The target was an Asp23/Gls24 family envelope stress response protein from Actinomycetota.

Target sequence: MSAEEPEGGYRIAQNVLEAIARRALEGEKRAQLHTGGLARGKGIEVSMDGLSCRATVHLDGLLGEDLVQVGTDLQVKVARALTRMTGCNVDAVDVVFERVYASLTSD

Starting nanobody (VHH), numbered sequentially along the chain: EVQLVESGGGLVQPGGSLRLSCAASGSLSNIESKAWYRQAPGKGRELVAGITSDGGLKYADSVKGRFTISRDNAKNTLYLQMNSLRPEDTAVYYCAFPIRYPSTRVTIIYWGQGTLVTVSS

Predicted structure:
């Protein structure tokens, strides 16, 4: 007998999963959620299989930052948020920097 | 980081040919694939052709038999030979270098600024 009893599949609306991950990214200045030219909300994809989930986060990164480190920092934040808010076991968080843009800020 | 500069675009008549170049510079050489994309007015950016580090090739169905992707690793340059050009090939062409960091599950996609190809009589 396992220490954990599976309950079968559990579905959470995609917009809720995206909101959880988006909130986990708030305050990050080295990257931002990639929305493309169309505001589609496809910056975050989460799939669930039973009690496990996997996420892909699509970002725009700032030129000059250590984007591999930024990516791994954000993987931890997203995984923690998903576990806390949904109870899933997070198997992986993939990060894709779709664009790297200049470090110039508003002036 | 990687900088990509496309060149070779221009105005050409239907049936004509162009050769696009993408010169890569920067300190990163861990590139597992290279690709050309294009974006026509009012449309999304689509894959045209790709080449993996082991030499695997992919082409969009609309360009098979007419376009050939190639590379010169010594010059860090990616090429797209475009033959039998059609008006629907009119687009801004971009090169893209996805750099995958496998132990981290992080991918960074570098893009060039684009080069315009116009096919019109």

All structures were generated by a model, and the effects on binding were predicted from them rather than measured.

The first candidate, Y101W+V106L+T107W+Y110W in the binder's CDR3, had far weaker predicted binding than the starting design. Originally, binder Y101 had rested on target V68, V106 on G71 and F97, and T107 on V96, while Y110 had no stable contact. The T107 backbone had also hydrogen-bonded to target V95 and F97, pairing with that strand. The enlarged loop could not be placed reliably, possibly because of crowding, although no single swap could be blamed.

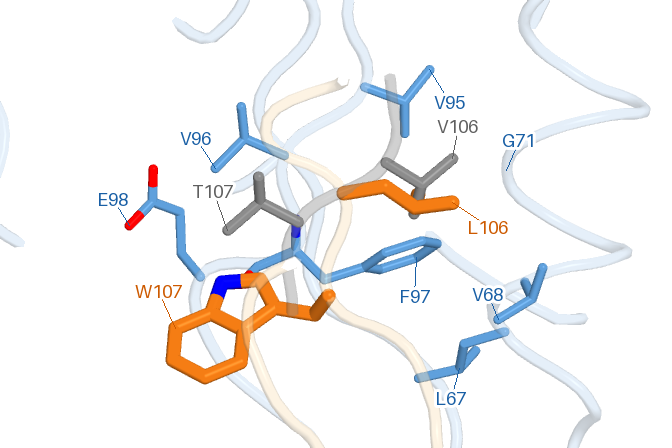
V106L and T107W near target G71, V96 and F97, with old side chains in gray, new ones in orange and target residues in blue. Here and below, any dashes link polar atoms that lie close in one sampled model; the description keeps to bonds found in a majority of the models.

With T104V, also in CDR3, computed binding went up, and this candidate became the working design. Threonine had touched V68 and T72 on the target helix. Valine lost the V68 contact but kept T72 and the hydrogen bond to the Q75 side chain, which came from the binder backbone. Replacing a hydroxyl with a methyl group may have suited this partly nonpolar surface while preserving the residue's shape.

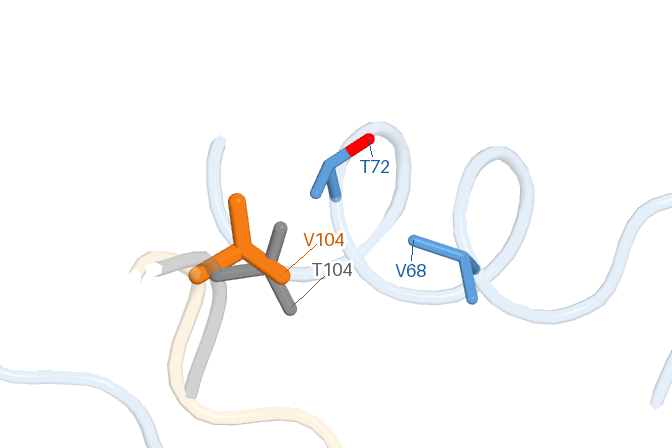
T104V beside target V68 and T72.

Lengthening that side chain through V104I reduced predicted binding. Isoleucine met target T72 and Q75 just as valine had, so the contacts did not explain the loss. The site may have favored a compact side chain, and V104 stayed.

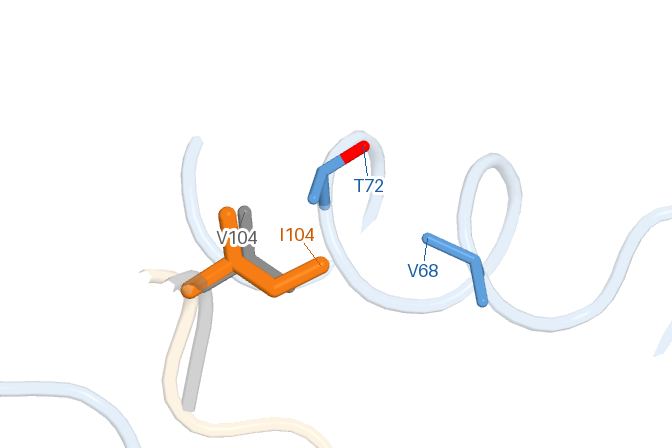
V104I with target V68 and T72.

Y101R also made predicted binding weaker than that of the working design. Arginine still lay against target V68, but a flexible, charged side chain was probably a poorer partner for valine than the flat tyrosine ring.

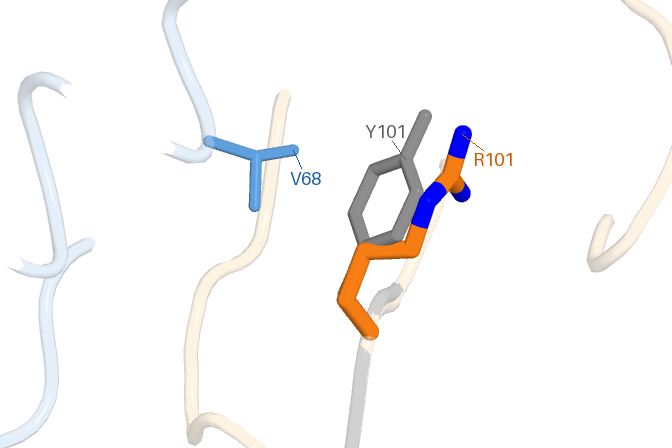
Y101R next to target V68.

For Y101F+V104F+R105Q+T107E, computed binding went down sharply, and no dependable pose emerged. In the working design, binder R105 lay against target A92 and D94 and formed a salt bridge with D94, despite the like charge of target R54 nearby. Its backbone also hydrogen-bonded to Q75 and V95. Glutamine could not supply the salt bridge, glutamate brought charge to the position facing V96, and phenylalanine greatly enlarged position 104. Any of these could have contributed.

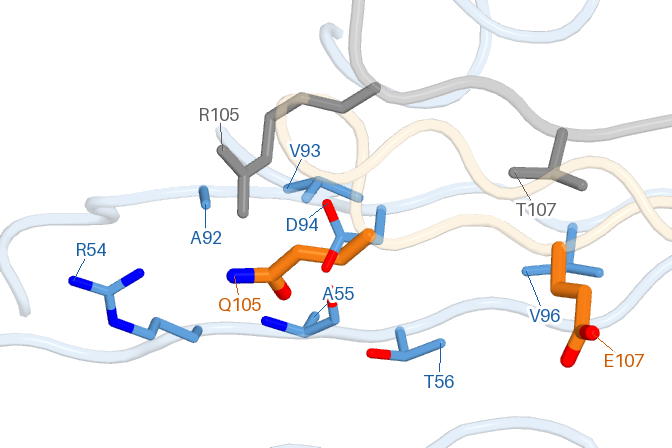
R105Q and T107E laid onto the earlier design's pose, near target R54, D94 and V96.

Predicted binding was greatly reduced by V104A+R105Y+V106E+I109H, again without a reliable pose. This candidate shortened the side chain facing target T72, removed the positive partner of D94 and put an acid where valine had met G71 and F97. It also replaced binder I109, which had packed against target V96 and E98 and paired its backbone with F97. Burying an acid in a nonpolar site is usually costly, but that effect was not isolated.

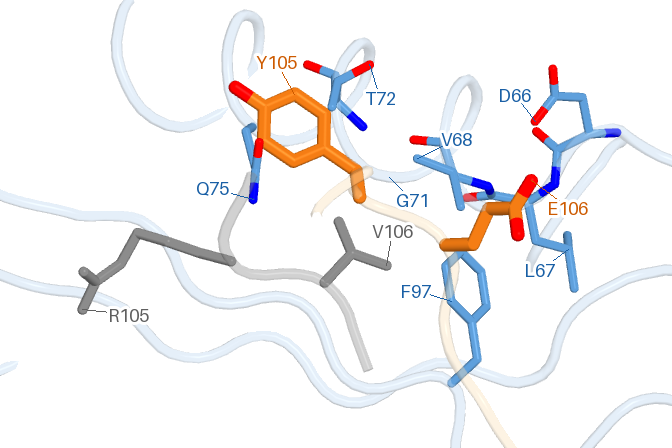
R105Y and V106E superimposed on the earlier design's pose, with target L67, G71, Q75 and F97.

K34G, in CDR1, gave weaker predicted binding. Neither lysine nor glycine made a lasting contact with the target, so the contacts offered no explanation. Glycine may have loosened the nanobody's own structure.

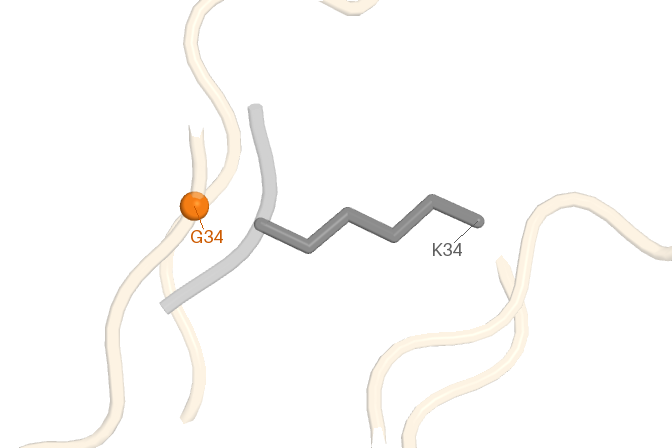
K34G, with no target residue close enough to be drawn.

Computed binding went down steeply with I109T. Threonine kept the backbone hydrogen bond to target F97 and the contact with E98, but no longer reached V96. In this sequence background, losing that nonpolar contact may have left the strand pairing less well supported. The working design retained I109.

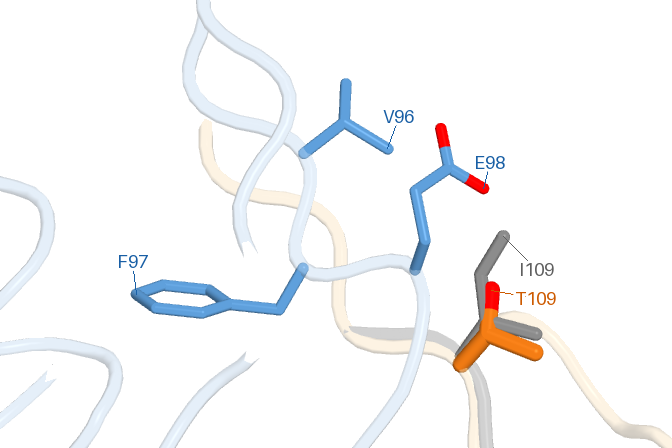
I109T alongside target V96, F97 and E98.

The candidate Y101N+R105G+V106P+I109S had much weaker predicted binding and could not be positioned with confidence. It removed the ring that had covered target V68, the charge that had paired with D94 and the nonpolar bulk beside V96. Glycine and proline both tend to disfavor regular strands, so placing them together in the paired segment may also have disturbed its backbone.

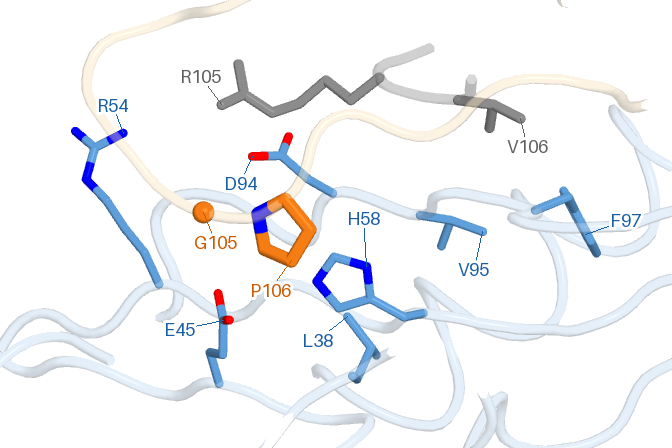
V106P and R105G laid onto the earlier design's pose, near target R54, D94, V95 and F97.

L57I+P98T+I99L+I109T improved predicted binding, and all four swaps joined V104 in the new working design. Binder positions 57 in CDR2 and 98 and 99 in CDR3 had no stable target contact before or after. T109 kept its backbone bond to target F97 but lost the packing against V96 and E98. Elsewhere, binder R45 no longer sat close to target R99, which may have relieved charge repulsion.

Because I109T alone had been strongly unfavorable, the gain evidently depended on one or more of the accompanying swaps. Replacing proline at the base of CDR3 might have let the loop settle differently, but that swap was not tested separately.

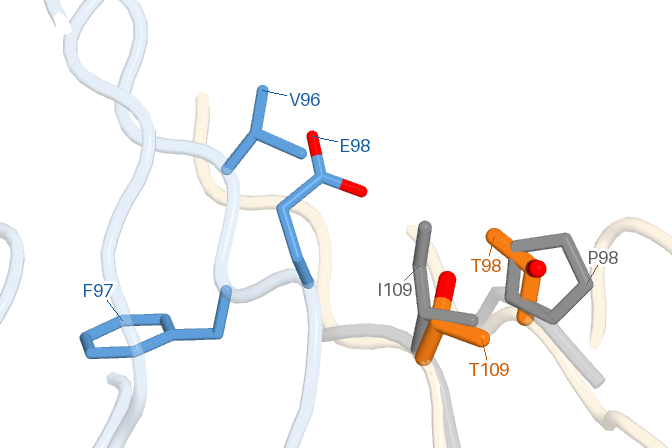
I109T and P98T, shown with target V96, F97 and E98.

T109A made predicted binding far weaker than that of the new working design. The backbone hydrogen bond to target F97 disappeared, leaving alanine with no persistent contact. Isoleucine and threonine had both maintained this bond, and both branch at the beta carbon, a shape that favors extended strands. The side chain may therefore have mattered partly by holding the backbone in place.

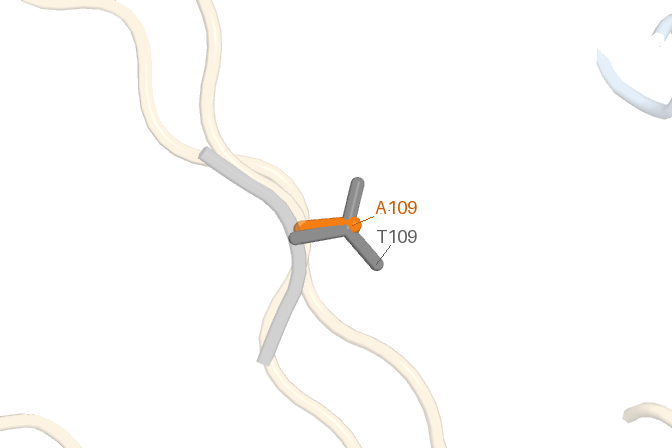
T109A with the old binder laid onto the new pose, where no target residue is close enough to be drawn.

With I108T, computed binding went down markedly and the pose became uncertain. Binder I108 had packed against both L67 on the target helix and F97 on the strand. Threonine kept the beta branch but was smaller and more polar, which suggested that this position needed hydrophobic bulk as well as a strand-forming shape.

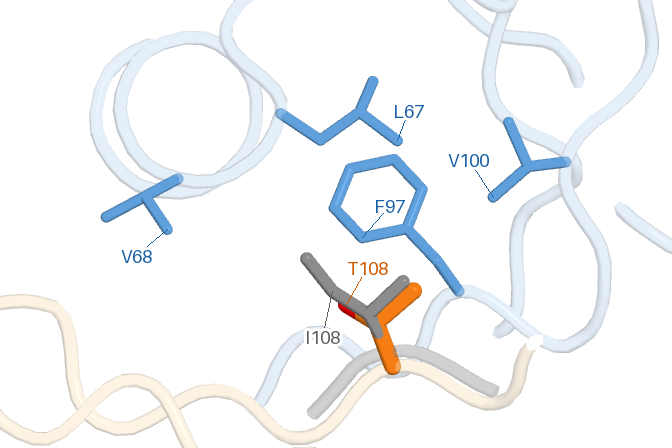
I108T overlaid on the earlier design's pose, among target L67, V68, F97 and V100.

Predicted binding was reduced by T107Y. Like threonine, tyrosine touched target V96 and kept the backbone bonds to V95 and F97. The larger ring gained no new partner, and the unchanged contacts did not account for the decline.

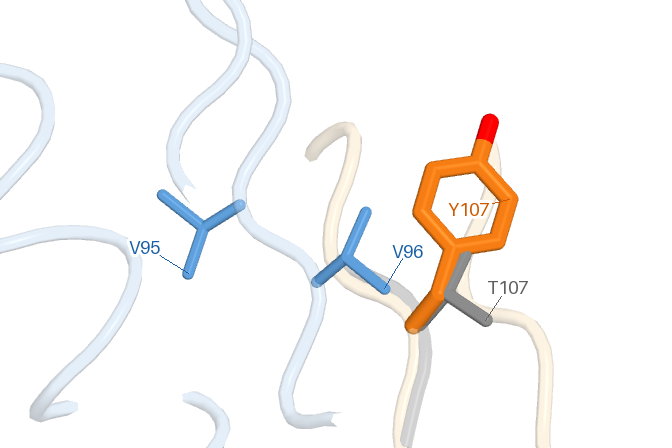
T107Y beside target V95 and V96.

N30G+G56S+S103A+V106I left predicted binding essentially unchanged and was not carried forward. The swapped residues at binder positions 30 in CDR1, 56 in CDR2 and 103 in CDR3 made no regular target contact in either form. I106 kept valine's contacts with target G71 and F97 and also reached V68. The site thus appeared to have room for isoleucine, although the added contact brought no net benefit in this combination.

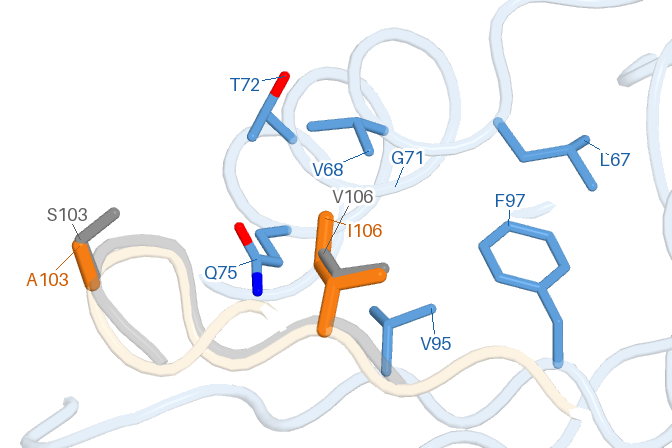
V106I and S103A, with target V68, G71 and F97 among the residues drawn.

T107F greatly reduced predicted binding, even though phenylalanine preserved the contact with target V96 and the backbone bonds to V95 and F97. Together with the tyrosine result, this suggested that a small, beta-branched residue suited the paired strand better than an aromatic ring. The contacts did not reveal why phenylalanine fared worse than tyrosine.

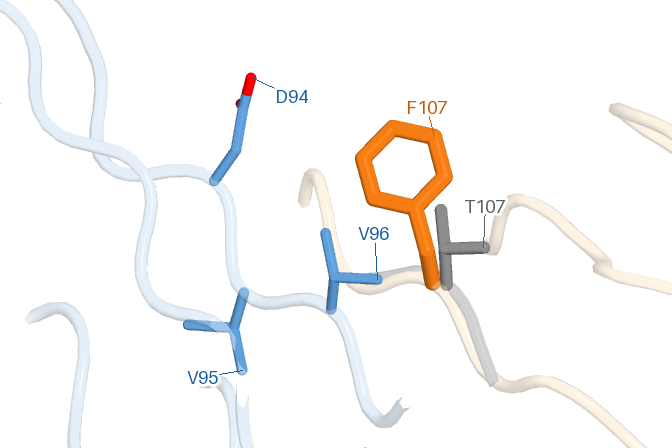
T107F near target D94, V95 and V96.

Computed binding went down substantially for V104S+V106L+T107A+Y110W. Binder S104 and A107 retained their backbone hydrogen bonds but lost the packing against target T72 and V96, respectively. L106 kept G71 and gained V68 and V95 while losing F97. Binder Y110 rested on target V100 in the working design, and tryptophan kept that contact and added L63. The new contacts apparently did not compensate for those lost, though the individual effects could not be separated.

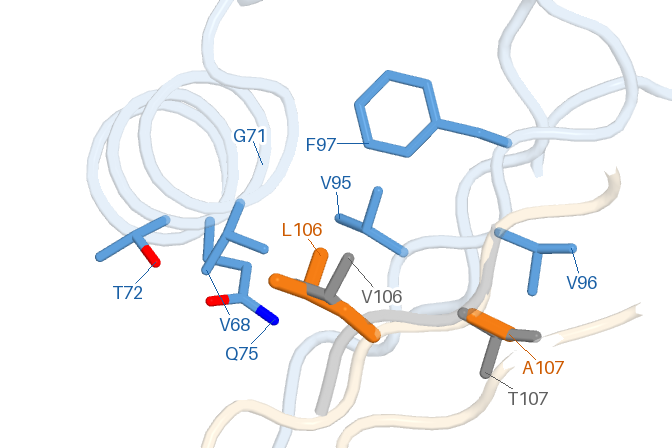
V106L and T107A with target V68, G71, V95, V96 and F97.

The best design overall carried L57I+P98T+I99L+T104V+I109T. Its predicted binding was far stronger than that of the starting nanobody, and its interface was modelled with confidence.

Final sequence: EVQLVESGGGLVQPGGSLRLSCAASGSLSNIESKAWYRQAPGKGRELVAGITSDGGIKYADSVKGRFTISRDNAKNTLYLQMNSLRPEDTAVYYCAFTLRYPSVRVTITYWGQGTLVTVSS

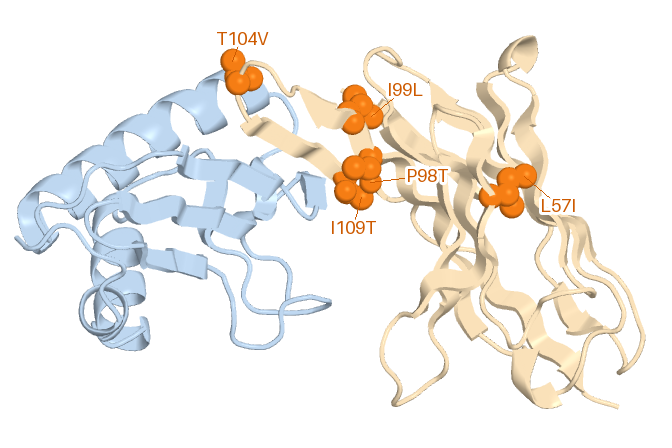
The whole final complex, with the target in pale blue, the binder in pale orange and the side chains that differ from the start as orange spheres.

Overall, the predictions favored an extended CDR3 whose backbone at positions 105, 107 and 109 paired with target V95 and F97, while its side chains covered that strand and the neighboring helix. The favored residues were an aromatic Y101 against target V68, a compact nonpolar V104 against T72, and a hydrophobic I108 against L67 and F97. Valine, or possibly isoleucine, suited position 106 against G71 and F97. Positions 107 and 109 favored beta-branched residues, with threonine acceptable at 109 only alongside the accompanying swaps. Binder R105 supplied a salt bridge to target D94, although it was never changed alone. At the edges, binder Y110 met target V100, W111 met E98 and R99, and E1 met L63 and G64.

The predictions disfavored arginine at binder position 101, extra length at 104, aromatic rings at 107, a small polar residue at 108, alanine at 109 and glycine at 34. Every candidate that replaced several target-contacting CDR3 residues at once had much weaker predicted binding. The results favored conservative changes that preserved the strand pairing and its nonpolar packing, with each swap judged in the context of the surrounding sequence.